Biochemist: The binder covers a patch of strands, loops and one helix on a nuclear transport factor 2 family protein from Actinomycetota.

The target sequence is MAEAHEEIRNLLGRYCEAMDGADWPAVGALFARARLTEEHGHVVAEGAEAVQALYEGGTRLQDGSPGTRHVTSGSIIDLDPDGRGASVRSSYVVLQAAPGLPLQPIISGRYRDRFAPGPDGWHFTERCFLVDQVGDLSHHLTYTLDL

The starting minibinder, our first parent sequence, is MTKEEYLAKLESLVTQAKQSKSKEEKEELLQQSDDLIDEMQQYPQDPEYMILVMQYILLIAIVRQQ

This is the structural model for those sequences.
């Protein structure tokens, strides 16, 4: 069987690929058994349908594409001693470019992720996102609140 | 409270935090904003509401960095 570390790294990569490709059903499917939370403990969305709706409704498209590149790096994978789960700490940066918008970082932060093994392999059980720095999100999110 | 009333209160708290000249007062207002979000999440949510809550979570993080 594939090593748990490799399966988990692939899941981290699939998130980036699905988000940047605006494949919202694929994003939802990644979190079918998971919840999205934020650093103060709020549950933002749970399960495939809610997660798909959140990202599909919340992401602005630039000429049919989000124009983004999600970069996940520095992933530290800790398998639980009992073999029933794993934690991952990662950093992220989202870059964006579009016609008339030069390539730039729009947000950076960290993920605190949980995973579990299942009949079809490892899967997310939680993604907690933390926001560290914010650039210009106005071309990415459907709501841009004035600061 | 209704969803609209929660959102209006949340907007007011975050706006006050943006305008605060005191780091202590700003954090206090942002903590009240976090508590309000916790209360809001006790009710059934629809996609439009979830998107707005997500946007406020991001806005709180931005204001906290100032």
């Amino acid at each position: 069987m594939a090593e748990a570390h490799e399966e988990i790294r692939n899941l981290l990569g699939r998130y980036c690929e699905a988000m940047d490709g605006a494949d919202w059903p694929a994003v939802g499917a990644l979190f079918a058994r998971a919840r999205l939370t934020e650093e103060h403990g709020h549950v933002v969305a749970e399960g495939a349908e809610a997660v798909q709706a959140l990202y599909e409704g919340g992401t602005r498209l630039q000429d049919g594409s989000p124009g983004t590149r999600h970069v996940t790096s520095g992933s530290i994978i800790d398998l639980d001693p009992d073999g029933r789960g794993a934690s991952v700490r990662s950093s992220y940066v989202v870059l964006q470019a579009a016609p008339g918008l030069p390539l730039q970082p729009i947000i950076s932060g960290r993920y605190r992720d949980r995973f579990a093994p299942g009949p079809d392999g490892w899967h997310f059980t939680e993604r907690c996102f933390l926001v560290d720095q914010v650039g210009d999100l106005s071309h990415h999110l459907t709501y841009t609140l004035d600061l | 409270m209704t969803k609209e009333e929660y959102l209006a209160k949340l907007e007011s708290l975050v706006t006050q935090a943006k305008q605060s000249k005191s780091k202590e007062e700003k954090e206090e207002l942002l903590q009240q904003s976090d508590d309000l979000i916790d209360e809001m999440q006790q009710y059934p949510q629809d996609p439009e509401y979830m998107i707005l809550v997500m946007q406020y979570i991001l806005l709180i993080a931005i204001v906290r960095q100032q």

Structural biologist: Its second helix meets the target's His40 and His42, while its third crosses a largely hydrophobic surface. All structures and binding outcomes here come from computation, not experiment.

Biochemist: The first step is p.Ile62Lys, in the binder's third helix, where isoleucine touches target Val134 and Leu147. What happens?

Structural biologist: Predicted affinity increases, so the change is kept. Lysine retains only Val134, and the binder shifts. With no new salt bridge, the contacts offer no clear explanation.

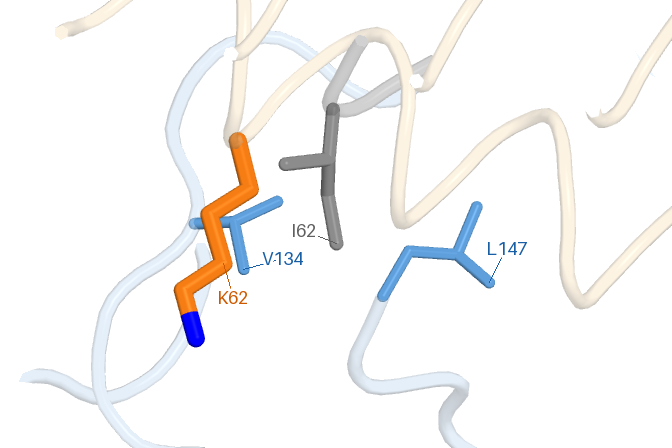
p.Ile62Lys near target Val134 and Leu147, with the old side chain gray, the new one orange and target residues blue. Dashes in these pictures mark polar contacts in a single prediction; the text counts only contacts that most of the models share.

Biochemist: What about p.Asp34His, in the second helix? The aspartate rests against target His40.

Structural biologist: Predicted affinity increases greatly, giving a new parent sequence. The binder moves, and histidine reaches both target His40 and His42. Its ring probably covers them better than a short carboxylate can.

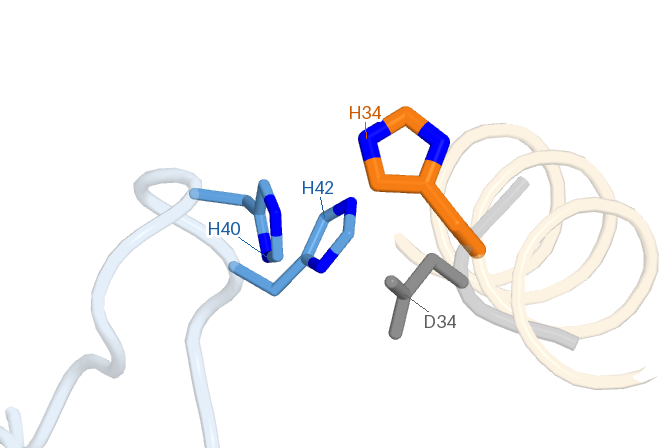
p.Asp34His beside target His40 and His42, with the old binder overlaid on the new pose.

Biochemist: In the binder's loop, Gln45 touches target Val43. How does p.Gln45Asn fare?

Structural biologist: Predicted affinity is essentially unchanged, so the parent sequence stays. Residue 45 now hydrogen-bonds to the backbone of target Val44 and Glu46, but contacts lost elsewhere may offset that.

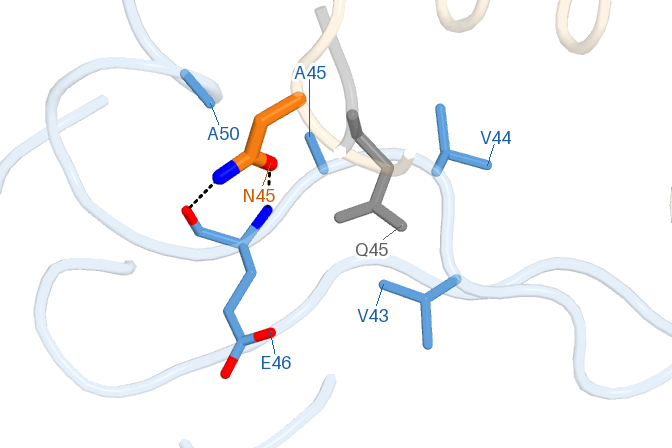
p.Gln45Asn with target residues Val43 through Glu46 and Ala50.

Biochemist: And p.Ala61Gln, where the third helix meets target Val131?

Structural biologist: There is a large decrease in predicted affinity. Glutamine adds target Val134 and a hydrogen bond to the Asp132 backbone, but the binder shifts and its Tyr49 loses contact. The longer side chain may disturb the overall fit.

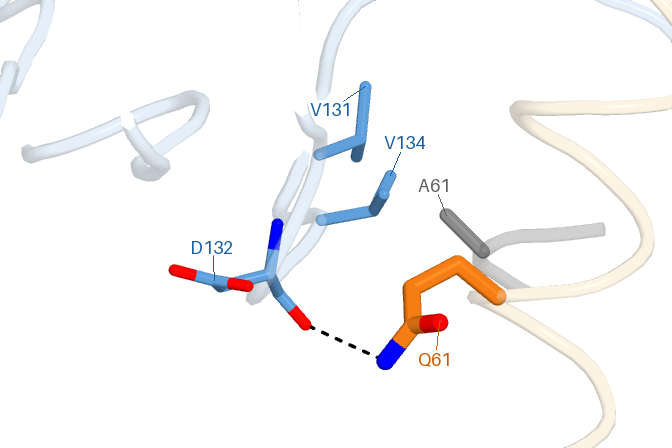
p.Ala61Gln near target Val131, Asp132 and Val134.

Biochemist: Binder Ile37, in the second helix, lies against target His42. What does p.Ile37His do?

Structural biologist: Predicted affinity decreases sharply. Histidine still touches His42, but binder His34 and Asp38 no longer nestle against that ring. Isoleucine's shape may help its neighbors fit.

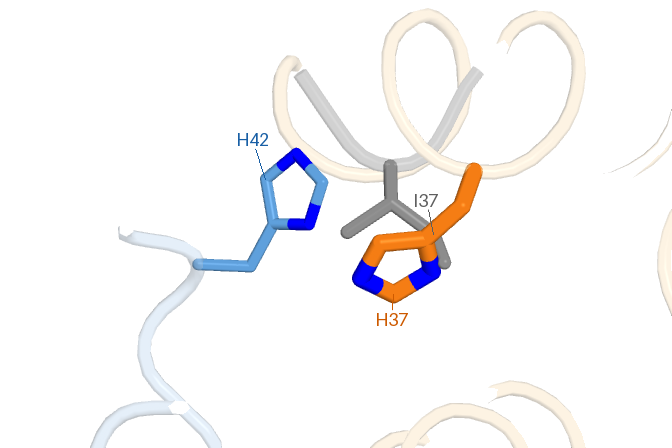
p.Ile37His beside target His42.

Biochemist: Next is p.Tyr49Leu, early in the third helix. Tyrosine hydrogen-bonds to the target's Val43 backbone and touches Val44.

Structural biologist: Predicted affinity decreases greatly. Leucine makes no lasting target contact, probably because it lacks both the ring's reach and the hydroxyl.

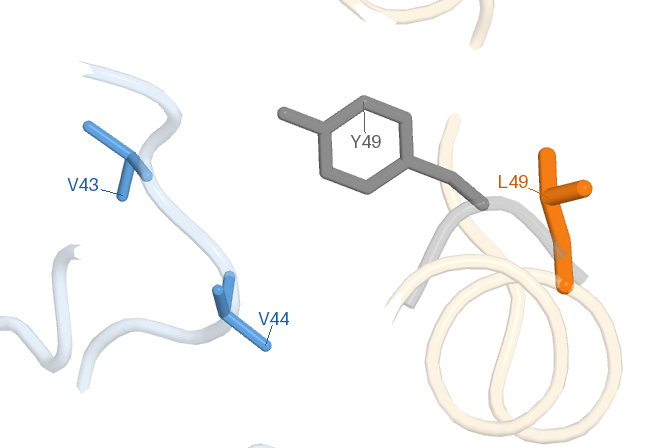
p.Tyr49Leu near target Val43 and Val44.

Biochemist: What of p.Gln55Glu/p.Ala61Arg? Binder Gln55 touches target Tyr143 and hydrogen-bonds to its backbone, while Ala61 meets target Val131.

Structural biologist: The pair brings a steep decrease in predicted affinity. Arginine forms a salt bridge with target Glu39, but glutamate loses the backbone bond and sits near the negative target Asp146. Repulsion or arginine's bulk could be responsible.

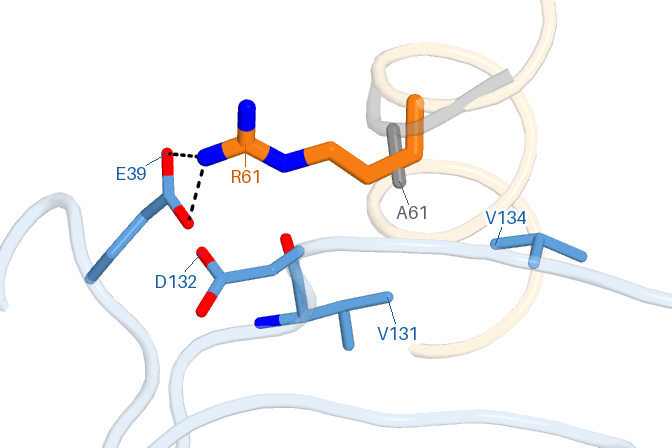
p.Ala61Arg with target Glu39, Val131, Asp132 and Val134.

Biochemist: Then comes p.Gln41Glu/p.Met54Lys. Binder Gln41, in the second helix, touches target His42 and hydrogen-bonds to the Val43 backbone. Binder Met54 contacts target Val44, Phe129 and Tyr143.

Structural biologist: Predicted affinity decreases. The binder shifts, glutamate trades the backbone bond for one to His42, and lysine lies among target Val44, Leu54 and Phe129. The lost bond or a charge in hydrophobic surroundings could each be costly.

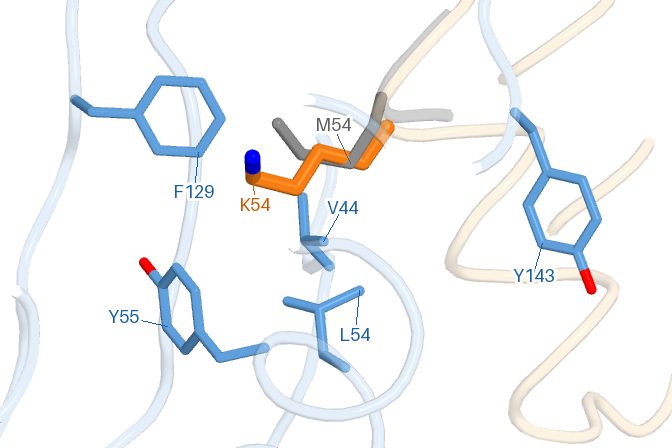
p.Met54Lys among target Val44, Leu54, Tyr55, Phe129 and Tyr143.

Biochemist: What if Gln41, with its target His42 and Val43 contacts, changes alone, as p.Gln41Ile?

Structural biologist: A large decrease in predicted affinity follows. Isoleucine keeps His42, but its side chain cannot hydrogen-bond to Val43. The binder shifts and its Tyr49 disengages, suggesting that the amide helps position this region.

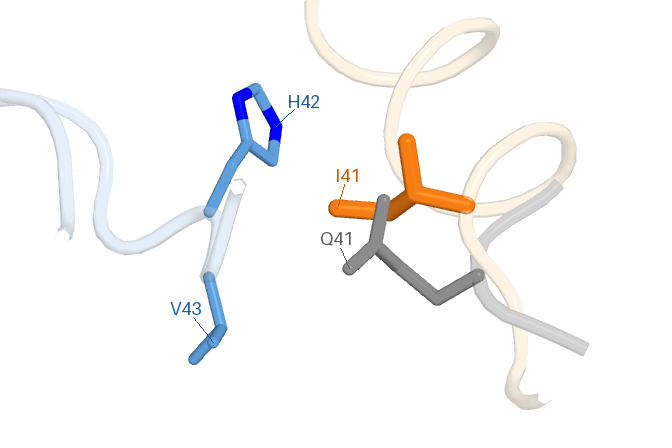
p.Gln41Ile near target His42 and Val43, with the old binder overlaid on the new pose.

Biochemist: Consider p.His34Asp/p.Tyr49Phe. Binder His34 touches target His40 and His42, and Tyr49 engages target Val43 and Val44.

Structural biologist: Predicted affinity decreases steeply. In the shifted complex, aspartate reaches only His40 and phenylalanine has no stable contact. Restoring aspartate undoes an earlier large gain, so the cost of removing the hydroxyl remains uncertain.

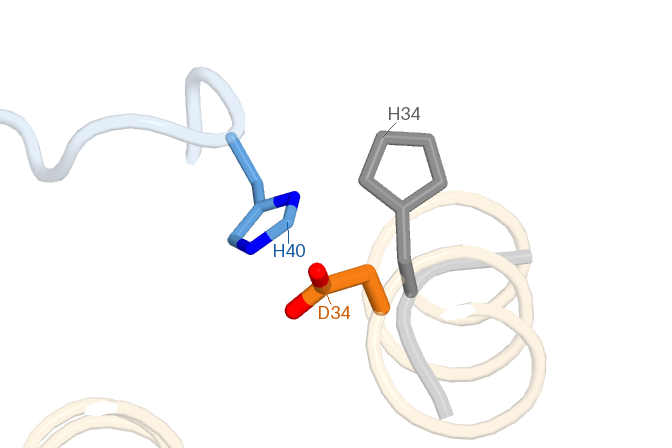
p.His34Asp beside target His40, with the old binder overlaid on the new pose.

Biochemist: And p.Tyr56Phe/p.Leu58Glu, in the third helix? Tyr56 only grazes target Glu38, His40 and His42, while Leu58 contacts target Val131, Leu137, Tyr143 and Leu147.

Structural biologist: Together they cause a large decrease in predicted affinity. Phenylalanine makes no persistent contact, and glutamate retains only Leu137. A carboxylate probably suits this hydrophobic patch poorly, although neither change appears alone.

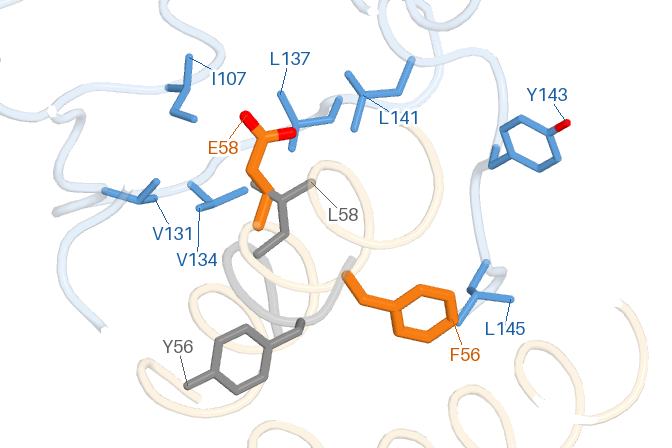
p.Tyr56Phe/p.Leu58Glu with target residues including Val131, Leu137 and Tyr143.

Biochemist: How about p.Gln41Val/p.Ala61Gly? The glutamine engages target His42 and Val43, and the alanine touches target Val131.

Structural biologist: Predicted affinity decreases greatly. The binder shifts, valine keeps only His42, and glycine just brushes target Val134. The missing backbone bond may matter, as may glycine's lack of a side chain and its tendency to loosen helices.

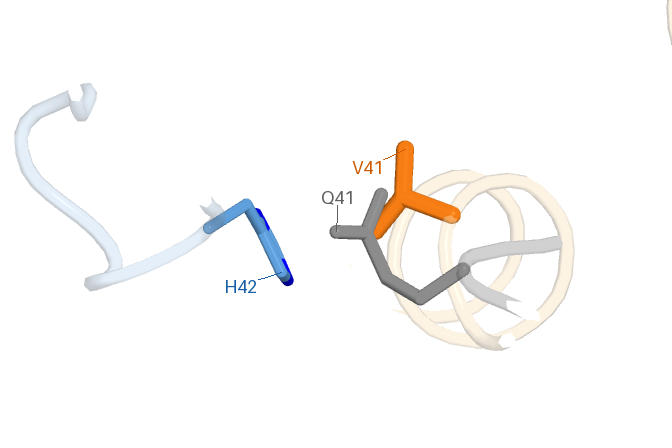
p.Gln41Val beside target His42, with the old binder overlaid on the new pose.

Biochemist: Near the binder's C-terminus, Arg64 forms a salt bridge with target Glu39. What follows from p.Arg64Phe?

Structural biologist: A sharp decrease in predicted affinity. Phenylalanine finds no lasting partner, and losing the charge pair is the likely cause.

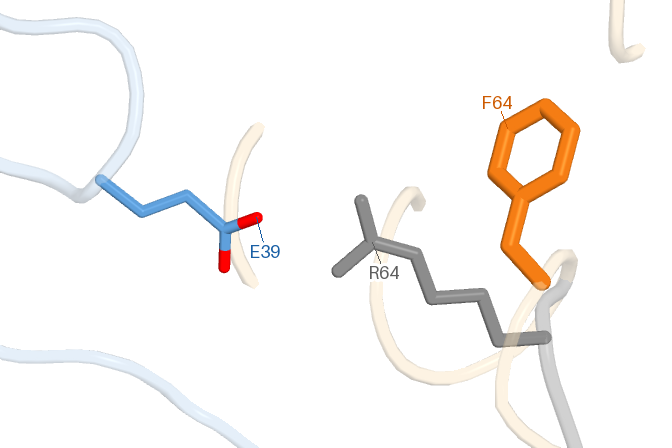
p.Arg64Phe near target Glu39.

Biochemist: With p.Gln41Met, a similarly long side chain replaces the glutamine that meets target His42 and Val43. How does that go?

Structural biologist: Predicted affinity decreases greatly. Methionine touches His42 without bonding to Val43, and the binder shifts. Every replacement here loses that bond, which suggests that the amide's hydrogen-bond donor matters beyond length alone.

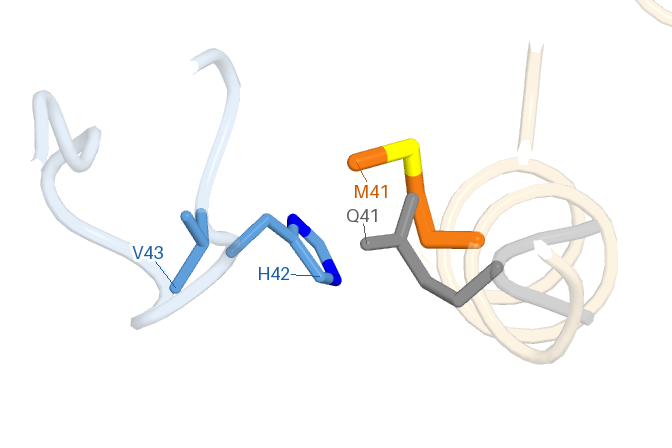
p.Gln41Met near target His42 and Val43, with the old binder overlaid on the new pose.

Biochemist: And p.Ile37Leu, swapping isomers against target His42?

Structural biologist: The decrease in predicted affinity is large. Leucine still touches His42, yet binder Tyr49 loses its target contacts. Since histidine also fares badly, isoleucine's particular branching may matter, though the local contacts do not show how.

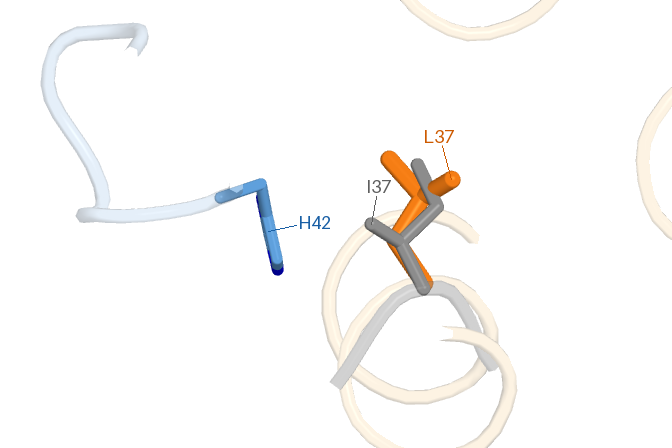
p.Ile37Leu beside target His42.

Biochemist: Binder Met50, in the third helix, touches target Ala45, Ala50 and Leu54. What about p.Met50Leu?

Structural biologist: Predicted affinity decreases sharply. Leucine meets only target Val44, and binder Gln41 and Tyr49 both lose their bonds to the target's Val43 backbone. Methionine's longer, flexible chain probably fits where a branched one cannot.

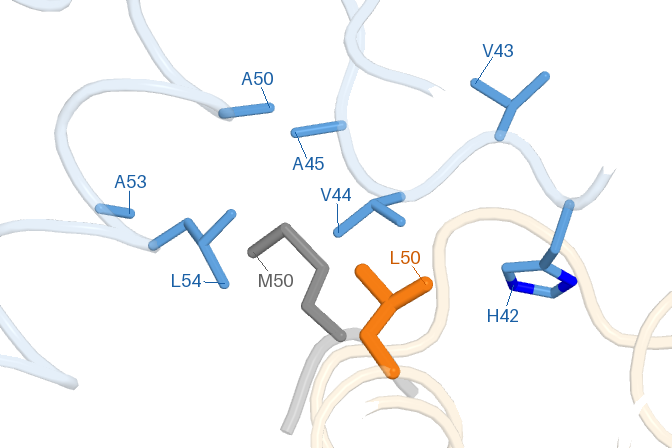
p.Met50Leu with target residues including Val44, Ala45, Ala50 and Leu54.

Biochemist: Now take p.Asp38Ser/p.Ile57Val. Binder Asp38 touches and hydrogen-bonds to target His42, while Ile57 contacts target Glu38, Phe129 and Val131.

Structural biologist: Predicted affinity increases, and both changes are kept. Serine preserves the hydrogen bond, and valine retains all three partners. Smaller side chains may fit more comfortably, but the contacts do not explain the gain, and neither change can take sole credit.

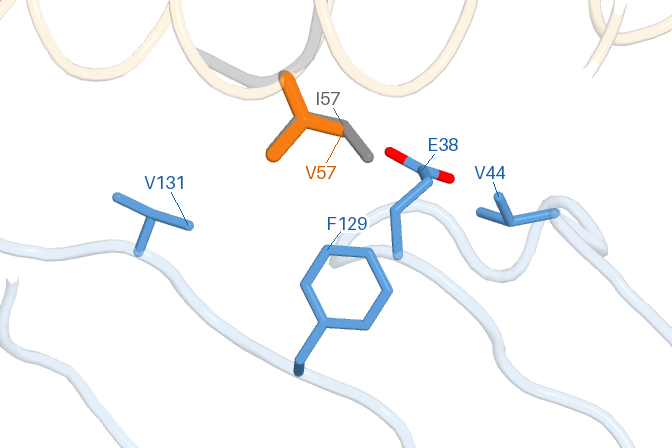
p.Ile57Val among target Glu38, Val44, Phe129 and Val131.

Biochemist: Which design comes out best overall?

Structural biologist: That one, carrying p.Asp34His/p.Asp38Ser/p.Ile57Val/p.Ile62Lys. Its predicted affinity is far above that of the start, and its interface is modelled with confidence.

Its sequence is MTKEEYLAKLESLVTQAKQSKSKEEKEELLQQSHDLISEMQQYPQDPEYMILVMQYVLLIAKVRQQ

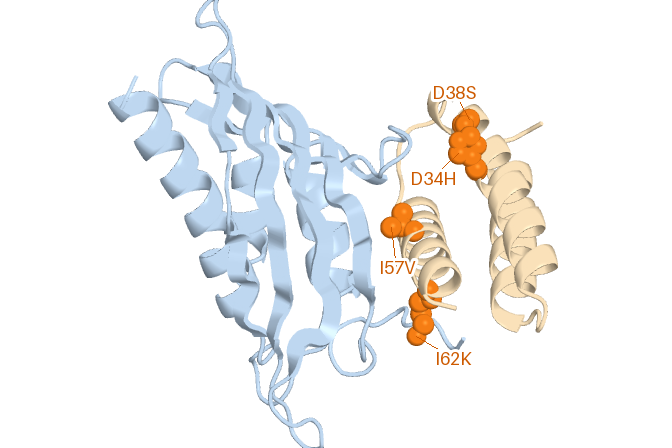
The final complex, with the target pale blue, the binder pale orange and the changed side chains as orange spheres.

Biochemist: So what does this target want from a binder?

Structural biologist: Around target His40 and His42, the predictions favor histidine at binder position 34 and isoleucine at 37. They favor binder Gln41 and Tyr49 as hydrogen-bond donors to the target's Val43 backbone, and Arg64 opposite target Glu39.

Along the third helix, they favor a flexible methionine at 50, a small alanine at 61 and lysine over isoleucine at 62. Paired changes give weaker support for hydrophobic side chains at 54 and 58, and for serine at 38 together with valine at 57.

The predictions argue against removing those donors or the salt bridge, and probably against putting charges into the hydrophobic patch or an acid near target Asp146. Even conservative swaps can be costly, and extra contacts at one position may not repay disturbing the fit elsewhere.